# Fitting a nanobody to a type III secretion protein

A phenylalanine sits on a helix of a type III secretion protein from Burkholderiales, offering a binder a broad, nonpolar ring to lean against. The surface around it was the target for a nanobody that was altered by one or two substitutions at a time. Every structure and outcome here came from computational prediction, and no binding was measured.

Target sequence: MSSNQNPVLQSLRSLTKKFDASTDGIADFQRRQTNGEQPDPEEFTRLLSQQSVTHSAMNAQFSLLQKPLKTVLNETR

Starting nanobody: QVQLQESGGGLVQAGGSLRLSCAVSGITISSNFMYWYRQAPGKQRELVAIILNSGVTLYADSAKGRFTISRDNTKNTVYLQMDNLKPEDTAVYYCNADSGSAHYWGQGTQVTVSS

Structure prediction before any mutation:
Amino acid sequence: MSSNQNPVLQSLRSLTKKFDASTDGIADFQRRQTNGEQPDPEEFTRLLSQQSVTHSAMNAQFSLLQKPLKTVLNETR
Amino acid sequence: QVQLQESGGGLVQAGGSLRLSCAVSGITISSNFMYWYRQAPGKQRELVAIILNSGVTLYADSAKGRFTISRDNTKNTVYLQMDNLKPEDTAVYYCNADSGSAHYWGQGTQVTVSS
């Protein structure tokens, strides 16, 4: 058994929580629409944008995990 | 006790497909990050794909468009569908579970792609 403390993976865990929150917000918006409420369409746009940005951030963090340690150091220069 | 067991490796012609499976016991795959790594002889182990506990999937550039990570939470099993295989994909493929505090590894399954 090994334990690996990696800041990139910690960032991915934080981004996962943000992604789930945006997913929950979208589901809630749709439920309110179905229930006959008229939620602000701008709220839906913001939630989709937040999810897109979060997913892009997840991809950026994943790219750091792929690189060998030497390559990651070179890229941060 | 946490156990991961890969299966589905073998010999395949270039352009072919394989589906790897990782049967997991001792932890719940939907509560963890699940990884596929690979290691070719004489090379560093490299990350191929990850499925986050939310279900979001992320892929290495070498795997995008050809490989698909997925899971079946009812069977507690993770999969890697590998299509359009190339000789460069020849490696031992490892499943890994990341609980945040520990990593758990399988024994690996050999994938060999002939030209």

Residues are numbered sequentially along each chain, not by an antibody scheme. At the start, the nanobody's Leu47, Ile50 and Leu58 gathered around that ring, target Phe62. Leu52, Val56 and Leu58, in the nanobody's second binding loop (CDR2), met target Met58. Its Phe33 in CDR1 and Asp98 in CDR3 both reached target Arg13.

## 1. Ser54 and Leu58

Versus the starting nanobody, changing serine 54 to threonine and leucine 58 to asparagine was predicted to make binding far worse. Leu58 had rested against target Met58, Asn59 and Phe62, while Ser54 only grazed target Thr16 and Asp20. The variant could not be placed reliably. A polar amide may suit that largely greasy patch poorly, though either substitution could have been responsible.

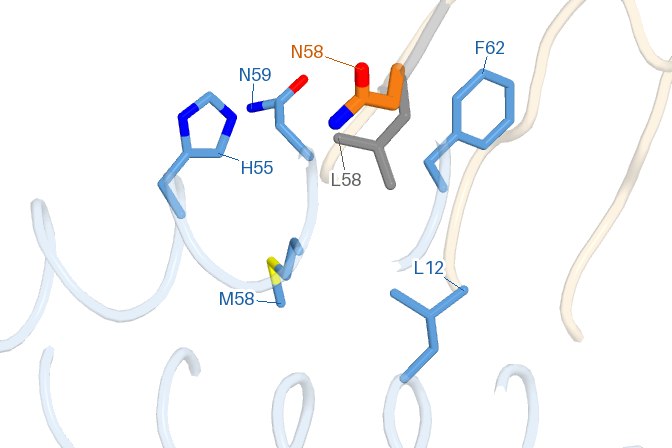
Leucine 58 to asparagine, overlaid on the earlier pose, with the old side chain gray, the new one orange and target residues including Met58, Asn59 and Phe62 blue. Here and below, any dashes link polar atoms that lie close in one sampled model; only those that persist from model to model count as bonds in the text.

## 2. Gly100

Changing glycine 100 to valine left the modelled complex about as stable as before. This CDR3 glycine had brushed target Arg13. The valine made a backbone hydrogen bond with target Asn4, and the nanobody's Ser99 gained one with target Ser3. Such bonds may merely replace bonds to water, and the starting design stayed in place.

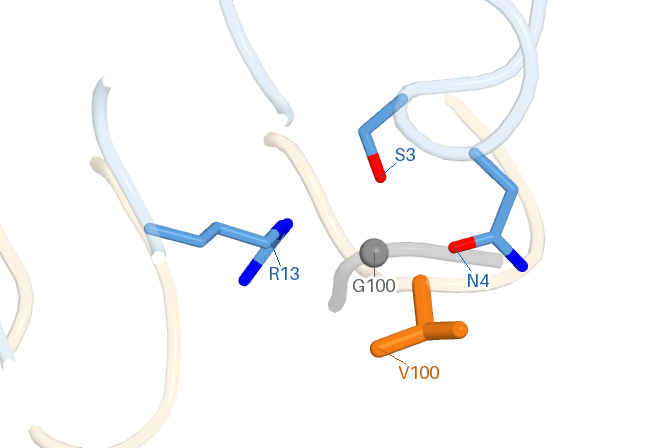
Glycine 100 to valine, with target Ser3, Asn4 and Arg13.

## 3. Phe33 and Ser54

With phenylalanine 33 to isoleucine and serine 54 to arginine, computed affinity declined steeply relative to the start. The Phe33 ring had lain against target Leu12 and Arg13, and Ser54 had sat at the fringe near target Thr16 and Asp20. No dependable binding arrangement emerged. Lost reach in CDR1 and added bulk in CDR2 were both plausible causes.

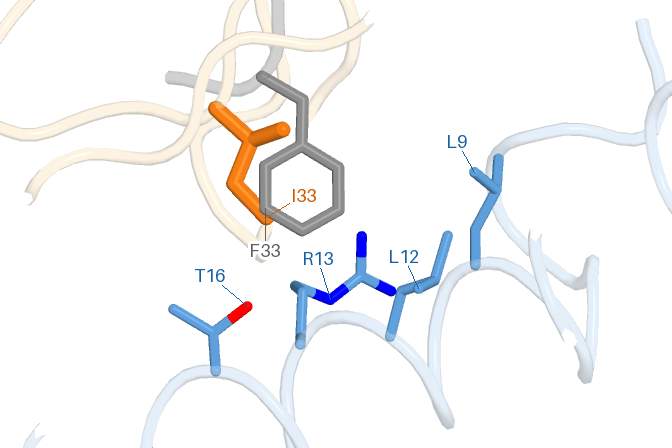
Phenylalanine 33 to isoleucine, with target Leu9, Leu12, Arg13 and Thr16.

## 4. Asp98

After changing aspartate 98 to phenylalanine, the nanobody was expected to bind much more loosely. Asp98 had held target Arg13 through a salt bridge and a backbone hydrogen bond, and the variant had no convincing position on the target. A neutral ring cannot balance arginine's positive charge, which suggests that the charge pair was an anchor.

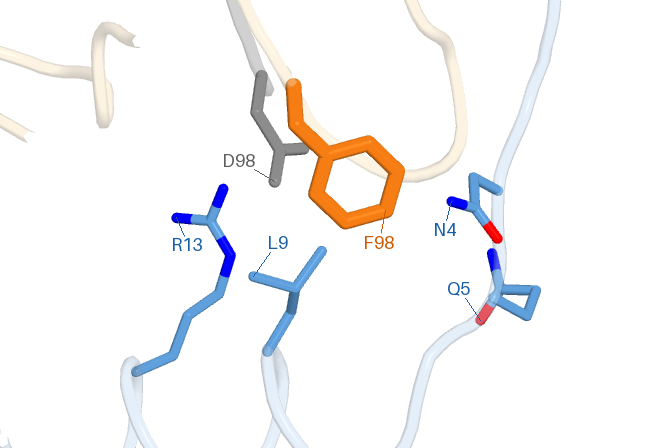
Aspartate 98 to phenylalanine, overlaid on the earlier pose, with target Asn4, Gln5, Leu9 and Arg13.

## 5. Phe33

The complex carrying phenylalanine 33 to valine was predicted to hold far less tightly than the starting one. With the ring gone from target Leu12 and Arg13, the nanobody's placement became uncertain. Valine is hydrophobic too, but it is short and branches near the backbone, so the missing property was probably reach.

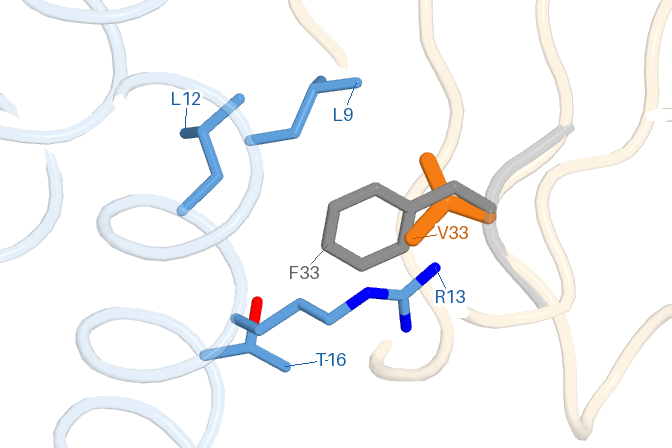
Phenylalanine 33 to valine, overlaid on the earlier pose, with target Leu9, Leu12 and Arg13.

## 6. Tyr35

Versus the start, tyrosine 35 to phenylalanine gave better predicted binding. In CDR1, the tyrosine had only skimmed target Leu9, whereas the phenylalanine settled against it. The two differ by a single hydroxyl, and removing that polar group probably let the ring sit more comfortably beside the leucine. This became the best design so far.

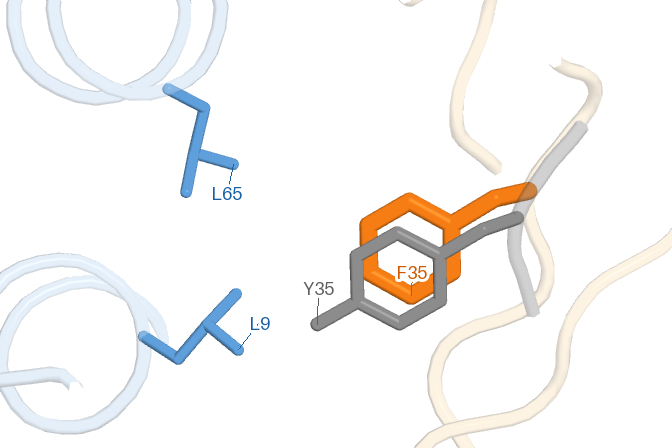
Tyrosine 35 to phenylalanine, with target Leu9 and Leu65.

## 7. Tyr59 and Ser101

Together, tyrosine 59 to phenylalanine and serine 101 to aspartate left the complex's computed stability essentially unchanged. Either ring at position 59 made only glancing contact with target Phe62. In CDR3, Asp101 formed a hydrogen bond with target Asn4, where serine had lightly touched target Ser2, Ser3 and Asn4. The new bond brought no evident benefit, and neither substitution was kept.

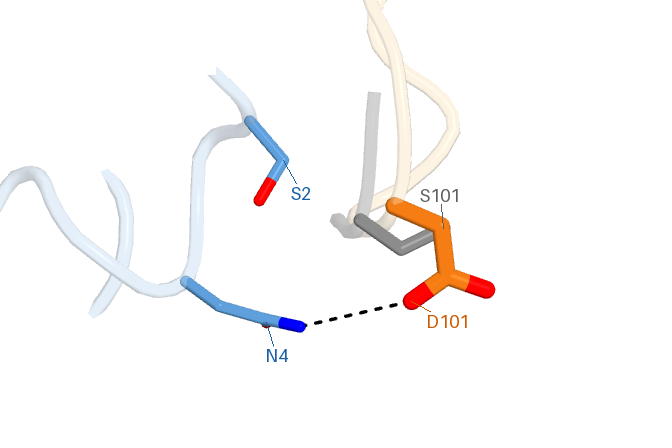
Serine 101 to aspartate, with target Ser2 and Asn4.

## 8. Asn53

In silico, the affinity of the asparagine 53 to serine variant improved over the best design so far. Both side chains made only marginal contact from CDR2 to target Thr16, and the nanobody's Phe33 lost a contact it had picked up with target Leu9. The contacts do not explain the gain. Ser53 was carried forward alongside Phe35.

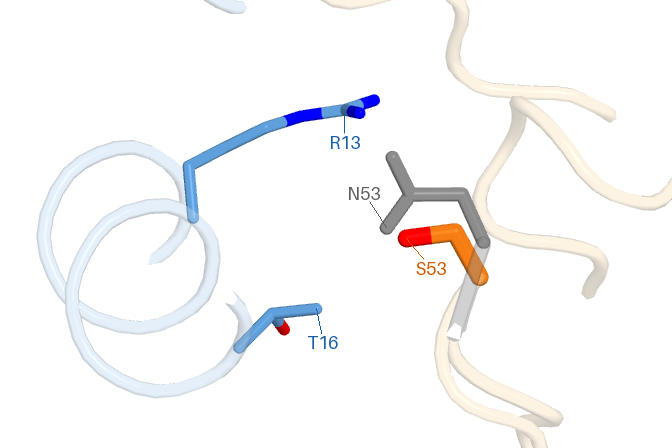
Asparagine 53 to serine, with target Arg13 and Thr16.

## 9. Leu52

After changing leucine 52 to tyrosine, the nanobody was predicted to bind far more loosely. Leu52 had nestled against target Met58, a pairing of two nonpolar side chains, and the variant yielded no trustworthy complex. A larger, rigid ring may not have fitted the space between CDR2 and the target.

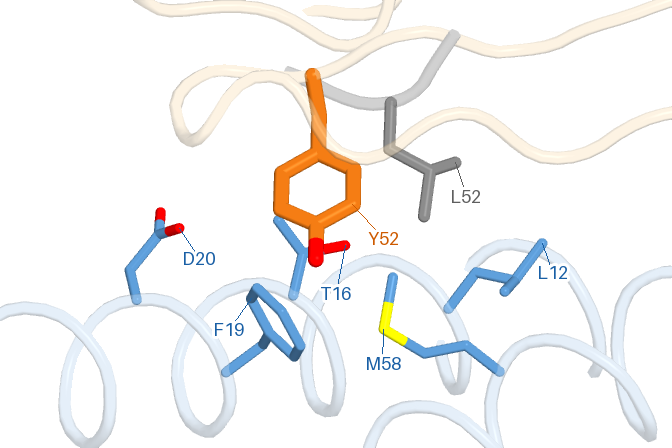
Leucine 52 to tyrosine, with target Leu12, Thr16, Phe19 and Met58.

## 10. Phe33 and Gly100

With phenylalanine 33 to methionine and glycine 100 to serine, the modelled complex held about as tightly as the best design so far. Met33 kept the ring's contacts with target Leu12 and Arg13 and added Leu9, suggesting that a long, flexible chain can reach where valine could not. Gly100 had by now formed backbone hydrogen bonds with target Ser3 and Asn4, while Ser100 bonded only to Asn4.

Elsewhere, the nanobody's Ala60 met target Phe62, and its Ser99 took over from Asp98 in making a backbone hydrogen bond to target Arg13. Asp98 also lost a bond to target Ser3, and the nanobody's His103 left target Met1. Gains and losses may have cancelled, and the pair was not adopted.

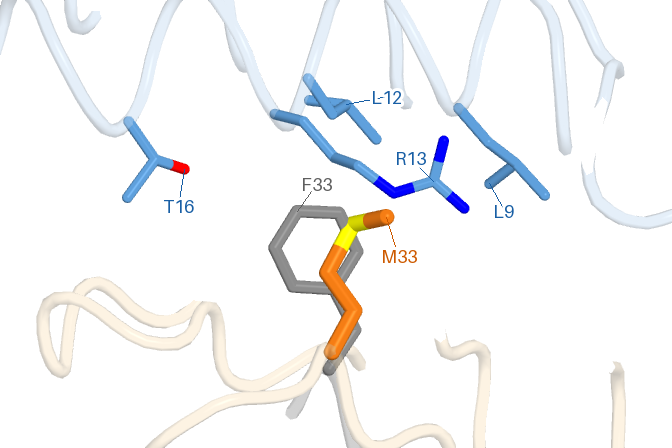
Phenylalanine 33 to methionine, with target Leu9, Leu12, Arg13 and Thr16.

## 11. Val56

Versus the best design so far, valine 56 to glutamate bound worse in the prediction. Valine had sat against target Phe19, His55 and Met58. Glutamate still touched Phe19 and Met58 and made a hydrogen bond to His55, but that bond probably did not repay the cost of putting a charge beside two nonpolar residues.

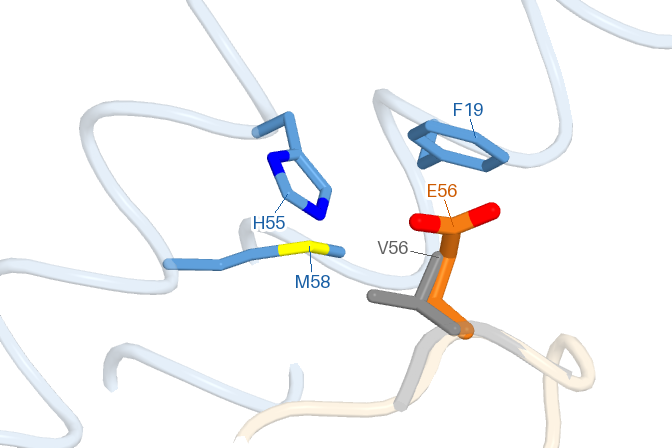
Valine 56 to glutamate, with target Phe19, His55 and Met58.

## 12. Ser54 and Val56

Combining serine 54 to threonine with valine 56 to glycine greatly destabilized the predicted complex. Ser54 had grazed target Thr16, Phe19 and Asp20, but the variant's position was too uncertain to assign contacts. Glycine removed the side chain that met target Phe19, His55 and Met58 and may have loosened the loop, although the threonine could also have contributed.

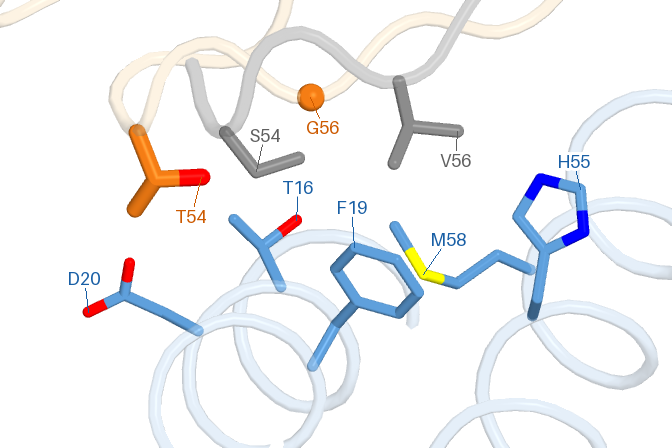
Serine 54 to threonine and valine 56 to glycine, with target Thr16, Phe19, Asp20, His55 and Met58.

## 13. Tyr59

The computed affinity of the tyrosine 59 to leucine variant was on par with the best design so far. Tyrosine had brushed target Phe62, and leucine brushed both Phe62 and Gln66. This CDR2 position seemed too peripheral for its ring to matter much, and the tyrosine stayed.

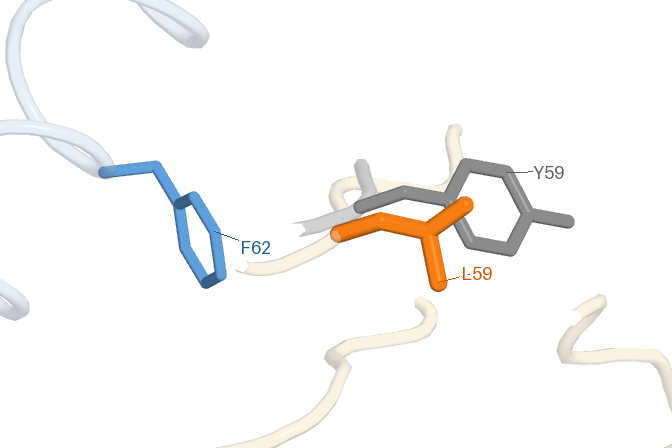
Tyrosine 59 to leucine, with target Phe62.

## 14. Val56

After changing valine 56 to isoleucine, the nanobody was expected to bind more loosely. Isoleucine met the same target residues, Phe19, His55 and Met58, while the nanobody's Gly100 lost its backbone hydrogen bond to target Ser3. One extra carbon in a snug site may have nudged the binder enough to disturb another loop.

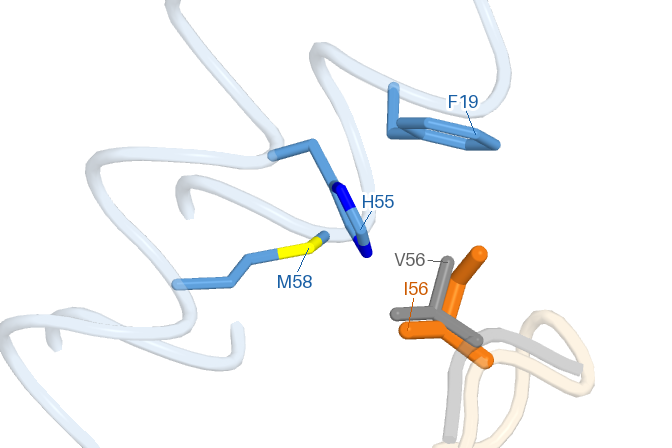
Valine 56 to isoleucine, with target Phe19, His55 and Met58.

## 15. Ser54

The complex carrying serine 54 to aspartate was predicted to hold much less tightly than the best design so far. Although serine had made only light contact with target Thr16, Phe19 and Asp20, the variant found no reliable seat. Repulsion between the new carboxylate and target Asp20 is a reasonable explanation, as is simple crowding.

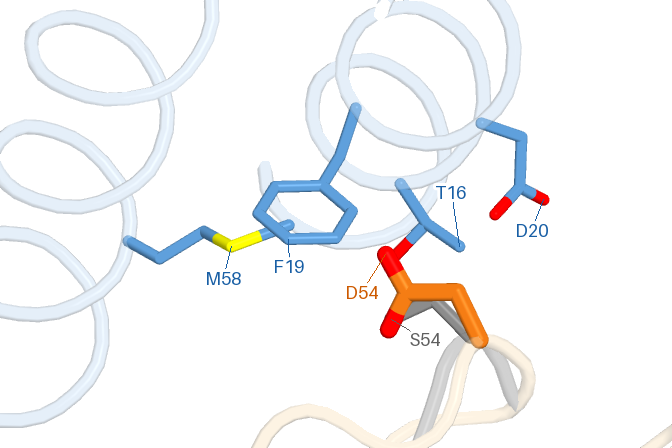
Serine 54 to aspartate, overlaid on the earlier pose, with target Thr16, Phe19 and Asp20.

## 16. Val56 and Gly100

Versus the best design so far, valine 56 to alanine with glycine 100 to proline gave far worse predicted binding. Alanine kept target Phe19 but lost His55 and Met58. Proline made backbone hydrogen bonds with target Ser2 and Asn4 rather than Ser3 and Asn4, without glycine's backbone-to-backbone link.

The nanobody's Ala60 gained contact with target Phe62, but its Asp98 lost the backbone bond to target Arg13 and its His103 left target Met1. Thinner packing in CDR2, a stiffer CDR3 or both could account for the drop.

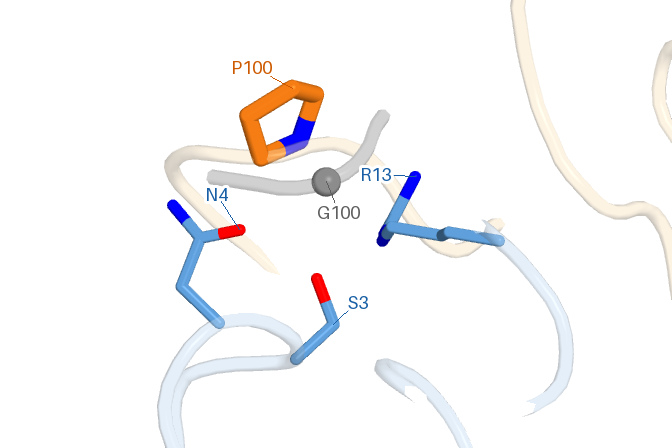
Glycine 100 to proline, with target Ser3, Asn4 and Arg13.

## 17. Ile50 and Val56

With isoleucine 50 to leucine and valine 56 to tryptophan, modelled affinity fell sharply relative to the best design so far. Ile50 had leaned on target Phe62, and Val56 on target Phe19, His55 and Met58. No credible bound structure resulted. Tryptophan was probably too large where even isoleucine had done harm, but its effect could not be separated from the leucine's.

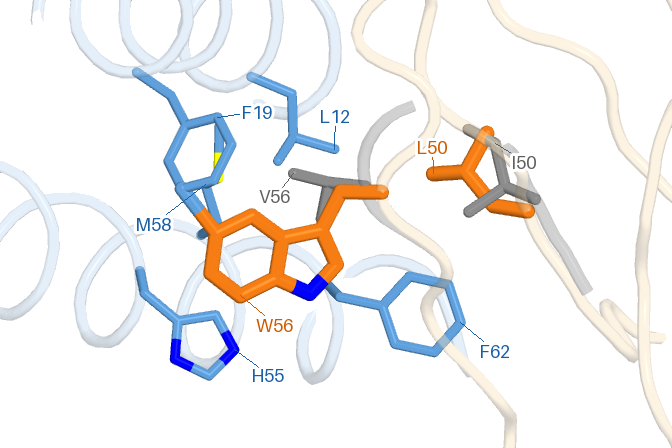
Valine 56 to tryptophan and isoleucine 50 to leucine, with target Phe19, His55, Met58 and Phe62.

## 18. Leu52 and Tyr59

After changing leucine 52 to tryptophan and tyrosine 59 to phenylalanine, the nanobody was predicted to bind much more loosely. Leu52 had met target Met58 and Tyr59 had skimmed target Phe62, but the variant could not be positioned with any certainty. Since position 59 had tolerated changes and position 52 had already rejected a ring, the bulky tryptophan was the likelier cause.

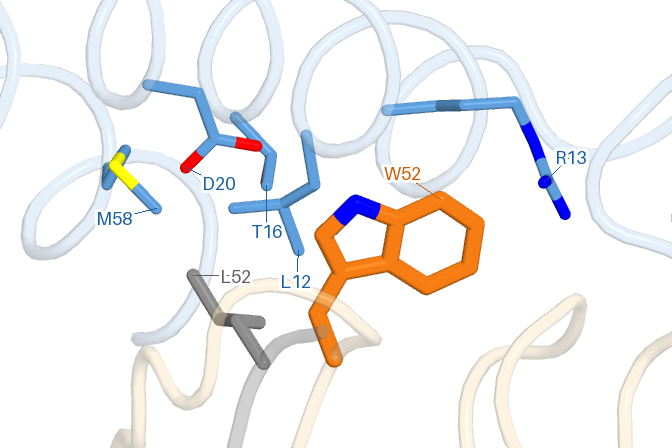
Leucine 52 to tryptophan, with target Leu12, Thr16, Asp20 and Met58.

## 19. Leu58 and His103

With leucine 58 to phenylalanine and histidine 103 to asparagine, the computed complex held more tightly than the best design so far. The nanobody's Phe58 kept leucine's contacts with target Met58, Asn59 and Phe62 and added His55. In CDR3, Asn103 lay against target Met1, as histidine had. The ring's wider coverage offers a plausible reason, but neither substitution was tried alone, so the gain belongs to the pair. Both were kept.

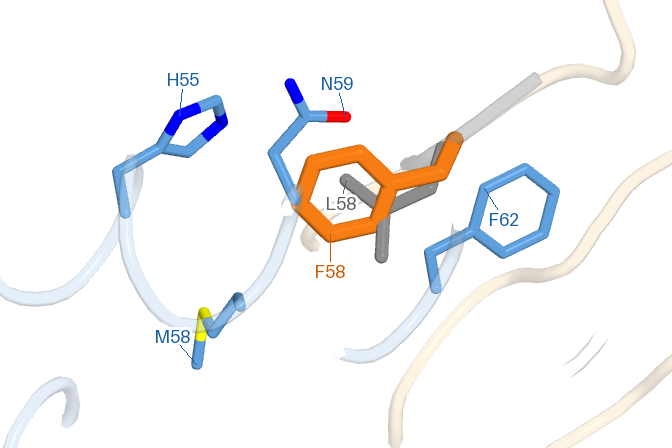
Leucine 58 to phenylalanine, with target His55, Met58, Asn59 and Phe62.

## The final nanobody

Design 19 was the best overall, with a confidently modelled interface and far better predicted binding than the start. It carried tyrosine 35 to phenylalanine, asparagine 53 to serine, leucine 58 to phenylalanine and histidine 103 to asparagine.

Final sequence: QVQLQESGGGLVQAGGSLRLSCAVSGITISSNFMFWYRQAPGKQRELVAIILSSGVTFYADSAKGRFTISRDNTKNTVYLQMDNLKPEDTAVYYCNADSGSANYWGQGTQVTVSS

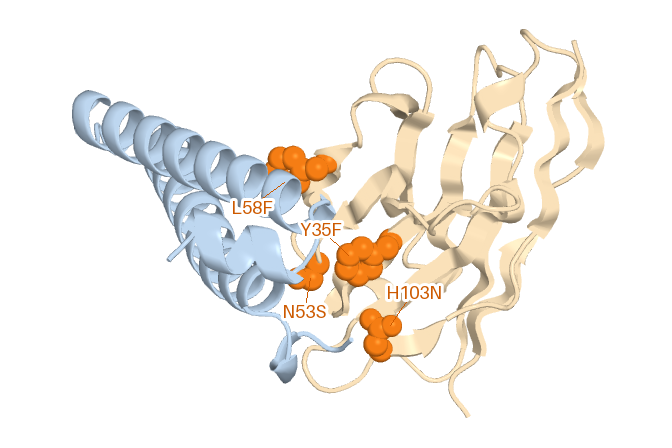
The whole final complex, with the target pale blue, the nanobody pale orange and the side chains that differ from the start as orange spheres.

## What this target wants from a binder

The predictions favored closely fitted nonpolar side chains over the target's helices. The nanobody's Leu47, Ile50 and Phe58 surrounded target Phe62, its Leu52 met target Met58, and its Val56 met target Phe19. Beside target Leu9, Leu12 and Arg13, the preference was for phenylalanine over tyrosine at binder position 35 and for a long hydrophobic side chain, phenylalanine or perhaps methionine, at 33.

Among polar contacts, the predictions favored an aspartate at binder position 98 to pair with target Arg13. Small serines suited binder positions 53 and 54, and glycine at 100 allowed backbone bonds near the target's N-terminus. Binder positions 59 and 101 appeared tolerant, and a new hydrogen bond was no guarantee of tighter predicted binding.

The modelled results argued against shortening binder residue 33 to valine, placing a large ring at 52, adding negative charge at 54 or 56, or giving up the salt bridge at 98. At position 56, every design that replaced valine fared worse, even the one that added just a single carbon.